Mutational analysis of an antibody Fv against a DUF2188 protein

The target is a DUF2188 domain-containing protein from Cupriavidus: MASKNIHVVPTYNGWAVQLEGGSGNEQRFTCQQHAIATGTEKAKRAKVELLIHGRDGQIHERNSFGQDTPDVQG

The starting Fv has a heavy chain (HC) and a light chain (LC), each numbered sequentially: VH: EVQLVQSGAEVKKPGESLKISCQAFGYTFEKYFLEWIRQMPGQGLEWIGLIFLLLNIINYNENFKGQATLSADKSSSTAYLQWSSLKASDTAMYFCARAGSSRDLDTVFVYWGQGTMVTVSS VL: DVVMTQTPLSLPVTPGEPASISCTSGQSLLDSNGDNNLHWYLQKPGQSPKLLIYKASNRFSGVPDRFSGSGSGTDFTLKISRVEAEDVGVYFCSQVHGVHYTFGQGTKLEIK

Modelled complex:
């Protein structure tokens, strides 16, 4: 199973943590700090990047966890 | 430089549909929210919604769900606002807008289209 | 929805005199970073709104220093130290929670 990056993105009246390309299973929060905390935990466990979007939609922060060497199973 | 250029004014009758456009220049269109705001004559500003192509996100103000439809075409860097059945009370100036690029300006609309006046009357 | 209330709604001013506009929000606009996410726009006649003040007190580029913003939490003020003819227009406060923007009703500043 390919690991996908985690996004923290503004939503209606809050923020969401969602997988890149994985709509429909987002976790929603009323506070950005809680979304970032949850997203960070998920990204650490999956050894992917956490991409934090601002109100403008742009990626404002990109945090890598375990990206120093490729995660290749082979 | 960032510019938002909107389609021209429209005169409509009640019950007709509307589709207005906002073409973006000077930035990577799919990487920013593109948002719509309306202003009825002599009234304040109402946020309608946003579209974000990078993650295929569309968000609407609850007051306009079922009336407004947002779409966009990445290849032409153009956003669209549609209204399926216009009422006289939908007479307004419709703006597209984008936030600023820096973190300090990401919660404010720095870039605005020139506005599209839509008049709904018999 | 976060309700934004502006007072006054109509503000006639003699040129050269100060002006003050109040904006009150239904809930605190102070975020976890210590920023007050209250913003002010001016819409001059026949124009799109333009940003004046962001995050309560920061002047946007090109905005004259006669404009100042203050306040925290739920109560905010825009001040013009000396009104000029070019300041005529409608002033709006705004906030965003998540993606949902709400605006004050506007304050129409005019020369008397």
């Amino acid at each position: 199973m390919a690991s996908k990056n985690i996004h923290v993105v503004p939503t209606y009246n809050g923020w969401a943590v969602q997988l890149e390309g994985g709509s429909g299973n987002e976790q929603r929060f009323t506070c950005q700090q809680h979304a970032i905390a949850t997203g960070t935990e998920k990204a650490k466990r999956a050894k992917v990047e956490l991409l934090i979007h601002g109100r403008d939609g742009q990626i404002h922060e990109r945090n890598s966890f375990g990206q120093d060497t490729p995660d290749v199973q082979g | 430089e960032v510019q938002l250029v909107q389609s021209g004014a429209e005169v409509k009758k009640p019950g007709e549909s509307l589709k207005i456009s906002c073409q973006a220049f000077g930035y990577t269109f799919e990487k920013y929210f593109l948002e719509w705001i309306r202003q009825m004559p002599g009234q304040g500003l109402e946020w309608i919604g946003l579209i974000f192509l990078l993650l295929n996100i569309i968000n609407y103000n609850e007051n306009f769900k079922g009336q407004a439809t947002l779409s966009a075409d990445k290849s032409s860097s153009t956003a669209y606002l549609q209204w399926s059945s216009l009422k006289a009370s939908d007479t307004a100036m419709y703006f597209c807008a984008r936030a600023g690029s820096s973190r300090d300006l990401d919660t404010v609309f720095v870039y605005w289209g020139q506005g599209t006046m839509v008049t709904v009357s018999s | 929805d976060v309700v934004m209330t502006q007072t006054p709604l109509s503000l006639p001013v003699t040129p050269g005199e100060p002006a003050s506009i109040s904006c009150t929000s239904g809930q605190s606009l102070l975020d976890s970073n210590g920023d007050n996410n209250l913003h002010w726009y001016l819409q001059k006649p026949g124009q799109s709104p333009k940003l004046l003040i962001y995050k309560a007190s920061n002047r946007f580029s090109g905005v004259p220093d006669r404009f100042s913003g203050s306040g925290s939490g739920t109560d905010f003020t825009l001040k013009i130290s000396r009104v000029e003819a070019e300041d005529v227009g409608v002033y709006f406060c705004s906030q965003v929670h998540g993606v949902h923007y709400t605006f004050g009703q506007g304050t129409k500043l005019e020369i008397k």

All structures and binding effects described here are computational predictions, not measurements.

The first mutant is HC Y32->H/HC L55->H. In CDR-H1, Y32 rests against target D56 and Q58 and hydrogen-bonds to the latter, while L55 in CDR-H2 lies on target H7. The pair is predicted to weaken binding greatly. No reliable complex emerges, so neither histidine can be singled out.

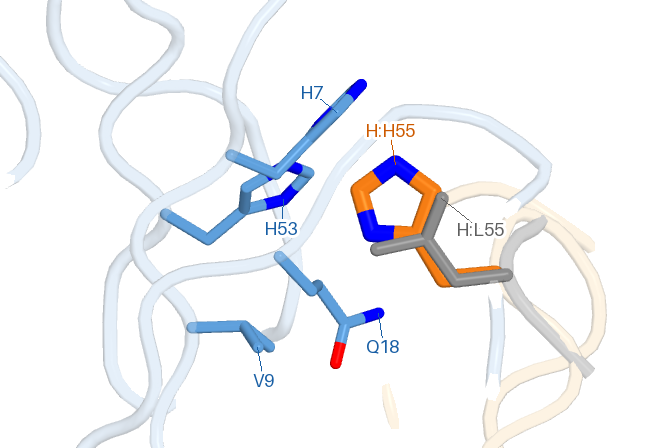
HC L55->H is overlaid on the earlier pose, with the old side chain gray, the new one orange, and target H7, V9, Q18 and H53 blue. In every panel, a dashed line is a polar contact in that particular model; only those that persist from model to model count as bonds in the text.

HC E35->Q/HC L55->A alters a CDR-H1 glutamate that grazes target R55, along with the leucine on target H7. Predicted binding is much weaker, and the starting design remains the incumbent. The Fv cannot be placed with confidence; losing either a charge near the arginine or the leucine's nonpolar bulk could be responsible.

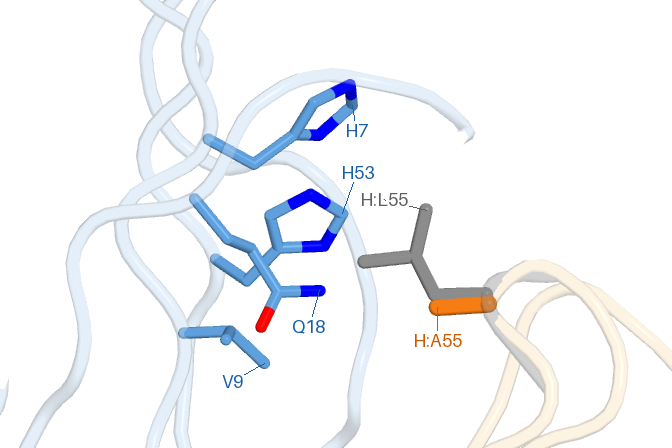
HC L55->A is overlaid on the earlier pose beside target H7, V9, Q18 and H53.

HC Y32->F/LC H100->L changes the tyrosine on target D56 and Q58 and a CDR-L3 histidine that packs and hydrogen-bonds with target Y12. This mutant is predicted to strengthen binding and becomes the incumbent. HC F32 still meets target Q58, and LC L100 meets target Y12, both without hydrogen bonds. Nonpolar contact may suffice here, since a hydrogen bond often barely repays the cost of shedding water.

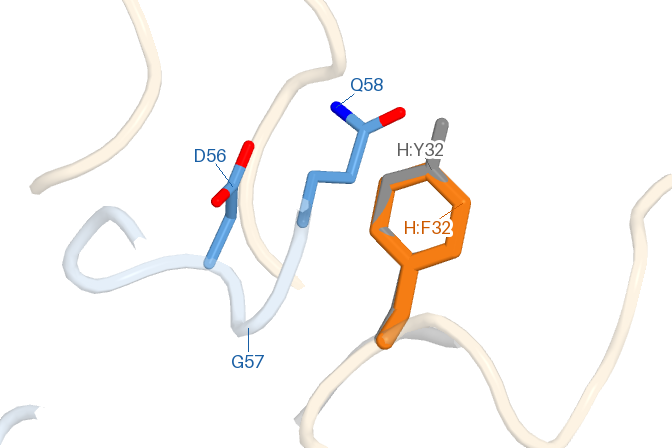
HC Y32->F is shown with target D56, G57 and Q58.

Next comes HC L55->F/HC S101->N/LC V99->Y. The leucine now touches target H7 and V9, and the CDR-H3 serine's backbone bonds to target Q58. The CDR-L3 valine lies along target P10, T11 and Y12, with backbone bonds to target T11 and R55. Binding is predicted to weaken sharply. There is no dependable pose, but every replacement is larger, so crowding is plausible.

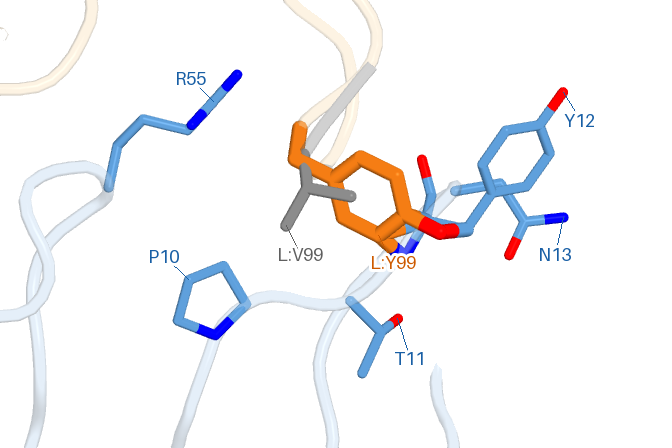
LC V99->Y is shown with target P10, T11, Y12, N13 and R55.

In HC T107->I/LC S32->L, the CDR-H3 threonine sits against target R55 and the CDR-L1 serine just reaches target Q33. The mutations are predicted to weaken binding. Both new side chains pack against those same partners, while HC L55 leaves target V9 and HC D106 nears the like-charged target D56. Hydrophobic bulk may be a poor match for these polar partners.

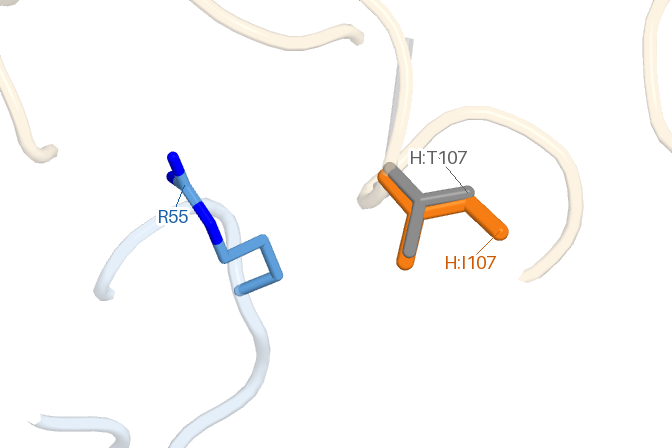
HC T107->I is shown with target R55.

LC N33->K/LC H97->S replaces a CDR-L1 asparagine with no persistent contact and a CDR-L3 histidine that brushes target Y12 and N13. Predicted binding strengthens, and both mutations are carried forward. Neither new residue engages the target steadily, and LC V99 gains packing on target R55 but loses its backbone bond to target T11. These contacts do not clearly explain the gain.

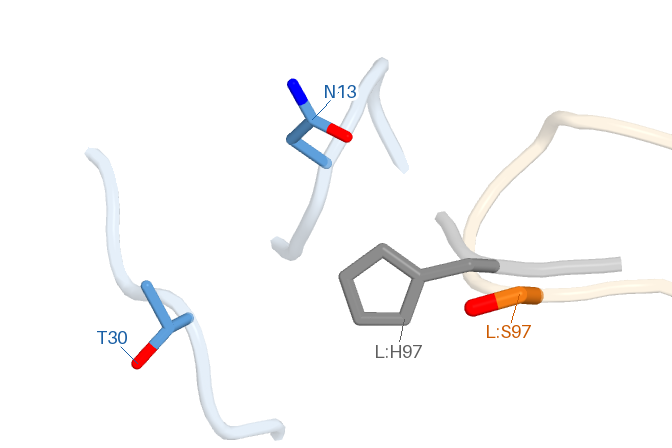
LC H97->S is shown with target N13 and T30.

LC S32->D/LC V99->T changes a serine now free of steady contact and the valine covering target P10, T11, Y12 and R55. Predicted binding is essentially unchanged, so the incumbent stands. The aspartate only skims target Q33. Threonine, similar in shape to valine, adds hydrogen bonds to the backbone of target T11 and Y12, perhaps offset by HC F33 and L55 losing contact with target V9.

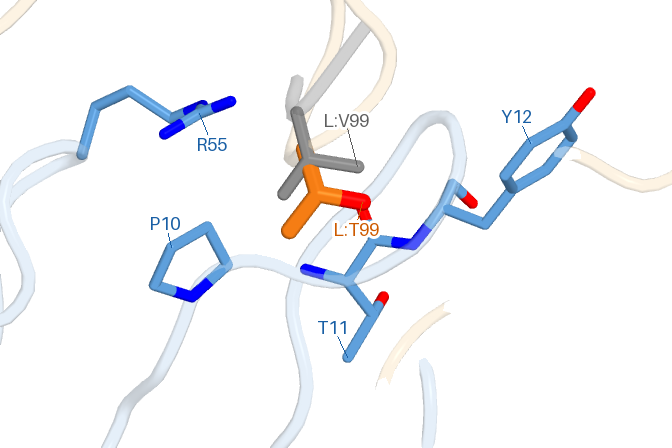
LC V99->T is shown with target P10, T11, Y12 and R55.

HC S101->G/LC S32->D/LC V99->T repeats that pair and also replaces the serine whose backbone bonds to target Q58. The combination is predicted to strengthen binding and becomes the incumbent. Glycine keeps the backbone bond, LC T99 again bonds to target T11 and Y12, and LC D32 now hydrogen-bonds to the backbone of target Q32 and Q33 in a helix. Only the glycine distinguishes this mutant from the previous one, so it makes the difference in this background, possibly by letting CDR-H3 relax and the Fv seat better.

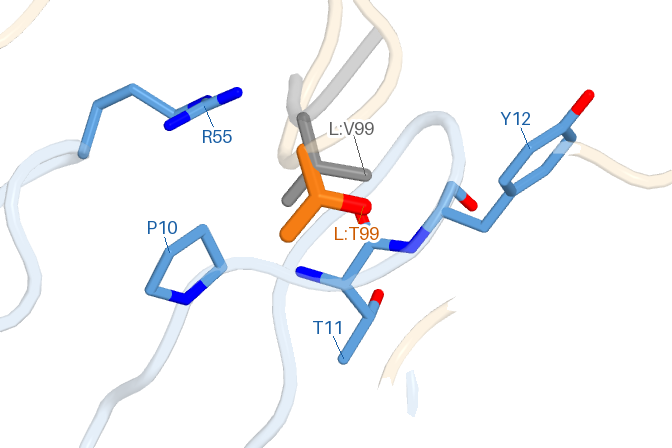
LC V99->T is drawn in this mutant among target P10, T11, Y12 and R55.

HC R103->N/LC D32->E/LC Y101->S alters a CDR-H3 arginine lying on target H60, the helix-bound aspartate, and a CDR-L3 tyrosine at the edge of target R55. The prediction is weaker binding. Asparagine and serine hydrogen-bond to target H60 and R55 respectively, but glutamate retains only packing on target Q33. Its extra methylene may carry the carboxylate past the helix backbone, although the other mutations could contribute.

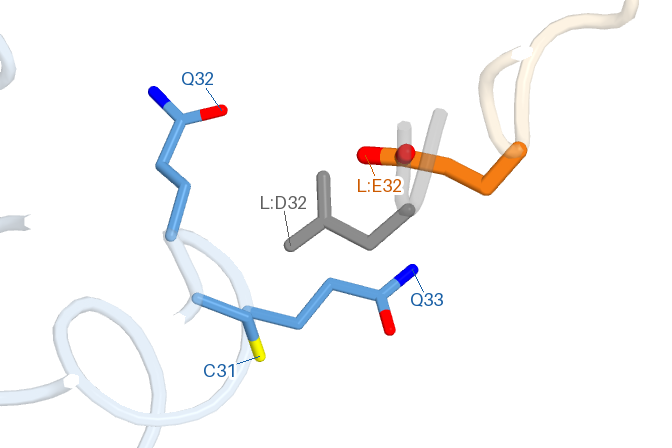
LC D32->E is shown with target C31, Q32 and Q33.

In HC F52->L/LC G98->Q, the CDR-H2 phenylalanine covers target H53 and G57, and the CDR-L3 glycine bonds through its backbone to target R55. Together the changes are predicted to weaken binding. Leucine reaches only target G57, while glutamine abandons target R55 for N13 and G14. The new contacts apparently fail to make up for those lost.

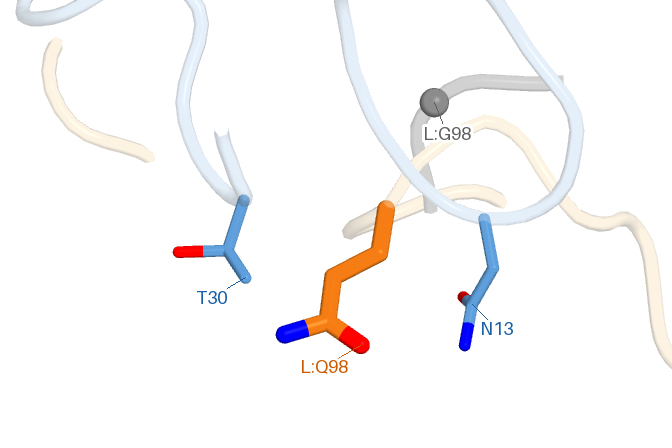
LC G98->Q is shown near target N13 and T30, with the earlier binder overlaid on the new pose.

HC L50->I/LC G98->R changes the same glycine and a CDR-H2 leucine in marginal contact with target R55. Modelled binding weakens severely. Isoleucine remains marginal, whereas the arginine lies on target N13, W15 and T30, and its backbone bonds to target N13 and G14 instead of R55. HC D106 also loses its bond to target R55, suggesting that a side chain at LC 98 disturbs the surrounding network.

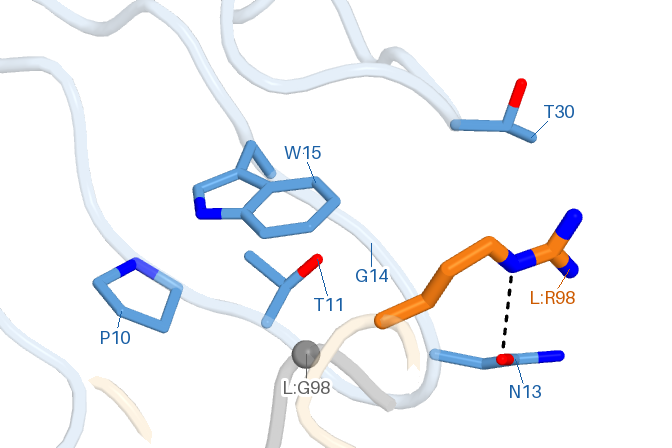
LC G98->R is shown with target P10, T11, N13, G14, W15 and T30.

HC F32->G/HC E35->N/LC G98->L replaces the ring on target Q58, a glutamate now salt-bridged to target R55, and the glycine bonded to that arginine. A large loss of binding is predicted. No trustworthy pose results, plausibly because the ring and much of the hold on target R55 disappear together.

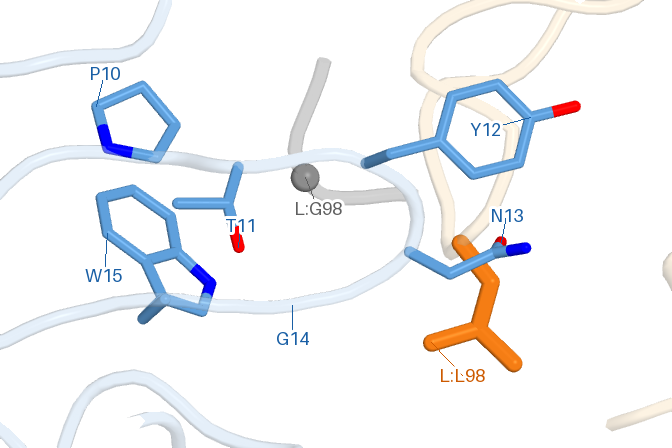
LC G98->L is overlaid on the earlier pose beside target P10 through W15.

HC L50->W/LC L100->K exchanges the leucines that graze target R55 and rest on target Y12, respectively. This is predicted to weaken binding. Tryptophan packs against target P10 and R55, and lysine keeps target Y12 while bonding to N13, but HC D106 loses its bonds to the backbone of target R55 and D56. The added bulk may displace that target loop from CDR-H3.

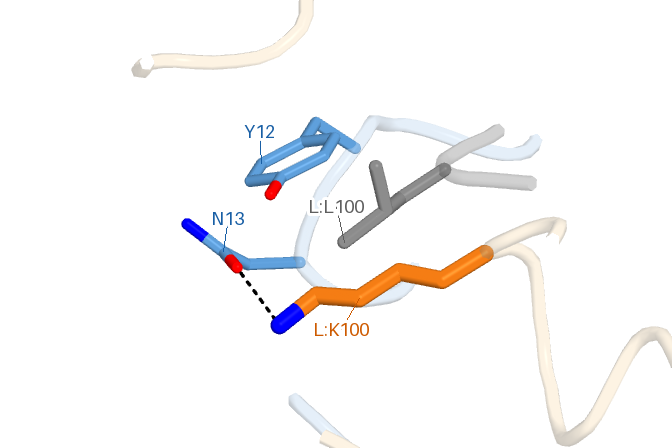
LC L100->K is shown with target Y12 and N13.

In HC F32->Q/LC K33->Y, the phenylalanine contacts target Q58 and the lysine, in the incumbent, hydrogen-bonds to target Q32. Predicted binding falls steeply. Both contacts survive, and tyrosine adds packing on target Q33, yet LC D32 and S97 lose bonds to the backbone of target Q33 and N13. Shifted LC loops or the missing HC ring may matter, though the contacts hardly explain so large an effect.

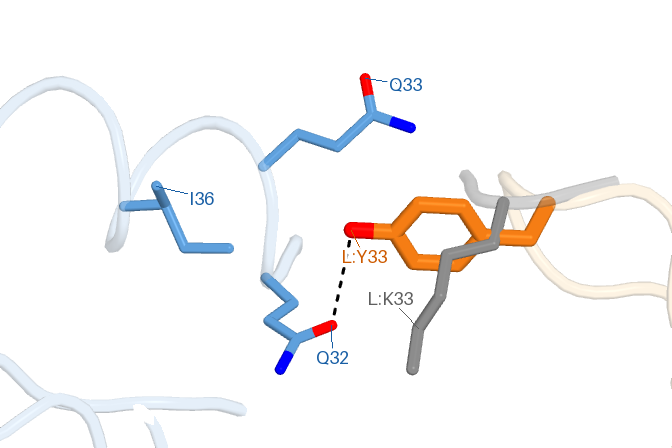
LC K33->Y is shown with target Q32, Q33 and I36.

HC F52->H/HC S102->D changes the ring over target H53 and G57 and a CDR-H3 serine lightly touching target D56 and H60. Binding is predicted to stay about level, and the incumbent is retained. Histidine loses target H53 but packs on G57 and hydrogen-bonds to its backbone, perhaps an even trade. The aspartate stays peripheral.

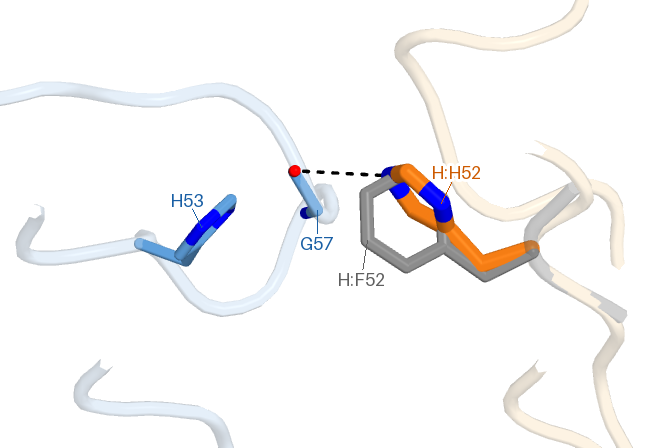
HC F52->H is shown with target H53 and G57.

HC L55->N/HC N59->W alters CDR-H2, where the leucine now lies on target H7 and H53 and the asparagine skims target T11 and Y12. The mutant is predicted to bind far more weakly. HC N55 trades its packing for a hydrogen bond to target Q18, and tryptophan settles on target T11 and Y12, while LC S97 loses its bonds to target N13. Both lost nonpolar cover and crowding of CDR-L3 are possible causes.

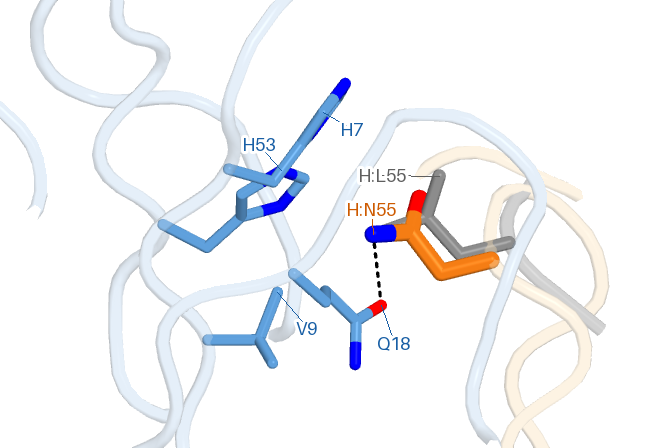
HC L55->N is shown with target H7, V9, Q18 and H53.

HC F52->D/LC S97->A replaces the ring on target H53 and G57 and a serine that now bonds to target N13 through both backbone and side chain. Weaker binding is predicted. Aspartate makes no lasting contact, and alanine keeps only the backbone bond. The loss probably reflects the missing ring, the missing hydroxyl, or both.

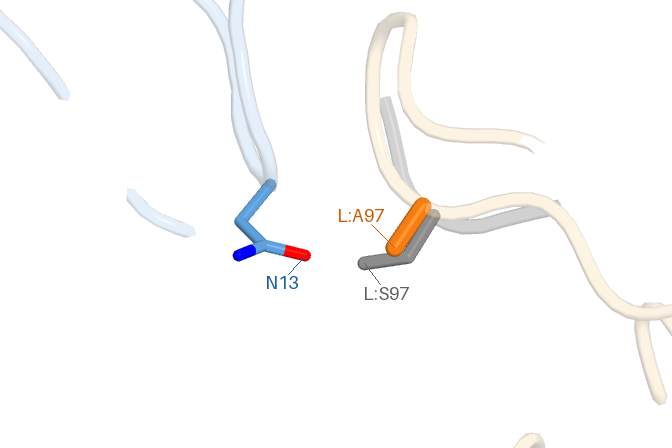
LC S97->A is shown with target N13.

HC L55->I/LC S97->K changes the leucine on target H7 and H53 and the same serine at target N13. The computed binding hardly moves, leaving the incumbent in place. Isoleucine still meets target H7, and lysine preserves the packing and backbone bond with target N13, which suggests that the serine hydroxyl is dispensable.

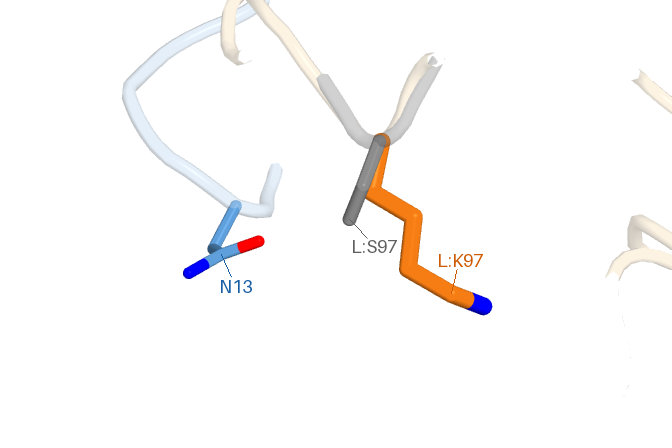
LC S97->K is shown with target N13.

The best design is therefore HC Y32->F/HC S101->G/LC S32->D/LC N33->K/LC H97->S/LC V99->T/LC H100->L. It has a confidently modelled interface and is predicted to bind far more strongly than the starting Fv: VH: EVQLVQSGAEVKKPGESLKISCQAFGYTFEKFFLEWIRQMPGQGLEWIGLIFLLLNIINYNENFKGQATLSADKSSSTAYLQWSSLKASDTAMYFCARAGGSRDLDTVFVYWGQGTMVTVSS VL: DVVMTQTPLSLPVTPGEPASISCTSGQSLLDDKGDNNLHWYLQKPGQSPKLLIYKASNRFSGVPDRFSGSGSGTDFTLKISRVEAEDVGVYFCSQVSGTLYTFGQGTKLEIK

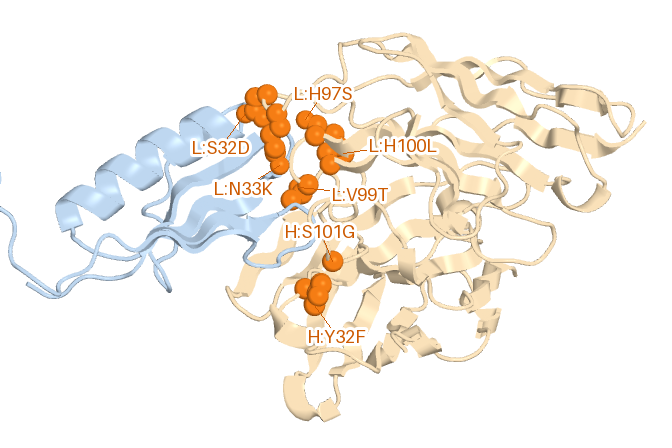
The final complex is shown with the target pale blue, the binder pale orange and the mutated side chains as orange spheres.

The predictions favor a binder that holds the target loop from R55 to Q58. HC F33 and D106 bond to its backbone, HC E35 supplies a countercharge to target R55, and LC G98 reaches that arginine through its own backbone. Around this core they favor phenylalanine at HC 32, an aromatic ring at HC 52, glycine at HC 101, and leucine or isoleucine at HC 55 against target H7. On the LC side, they favor a short carboxylate at 32 for the target helix, with lysine beside it at 33, serine or lysine at 97 for target N13, compact threonine at 99 along the target strand, and leucine at 100 on target Y12.

Because the mutations come in groups, most single-position preferences are inferences. With that caution, the predictions disfavor large side chains at LC 98, extra bulk at HC 50, HC 59 or LC 99, a longer residue at LC 32, and loss of the HC 35 charge or the branched nonpolar side chain at HC 55. New contacts generally bring no predicted benefit when they cost the backbone hydrogen bonds around target R55, N13 and Q33.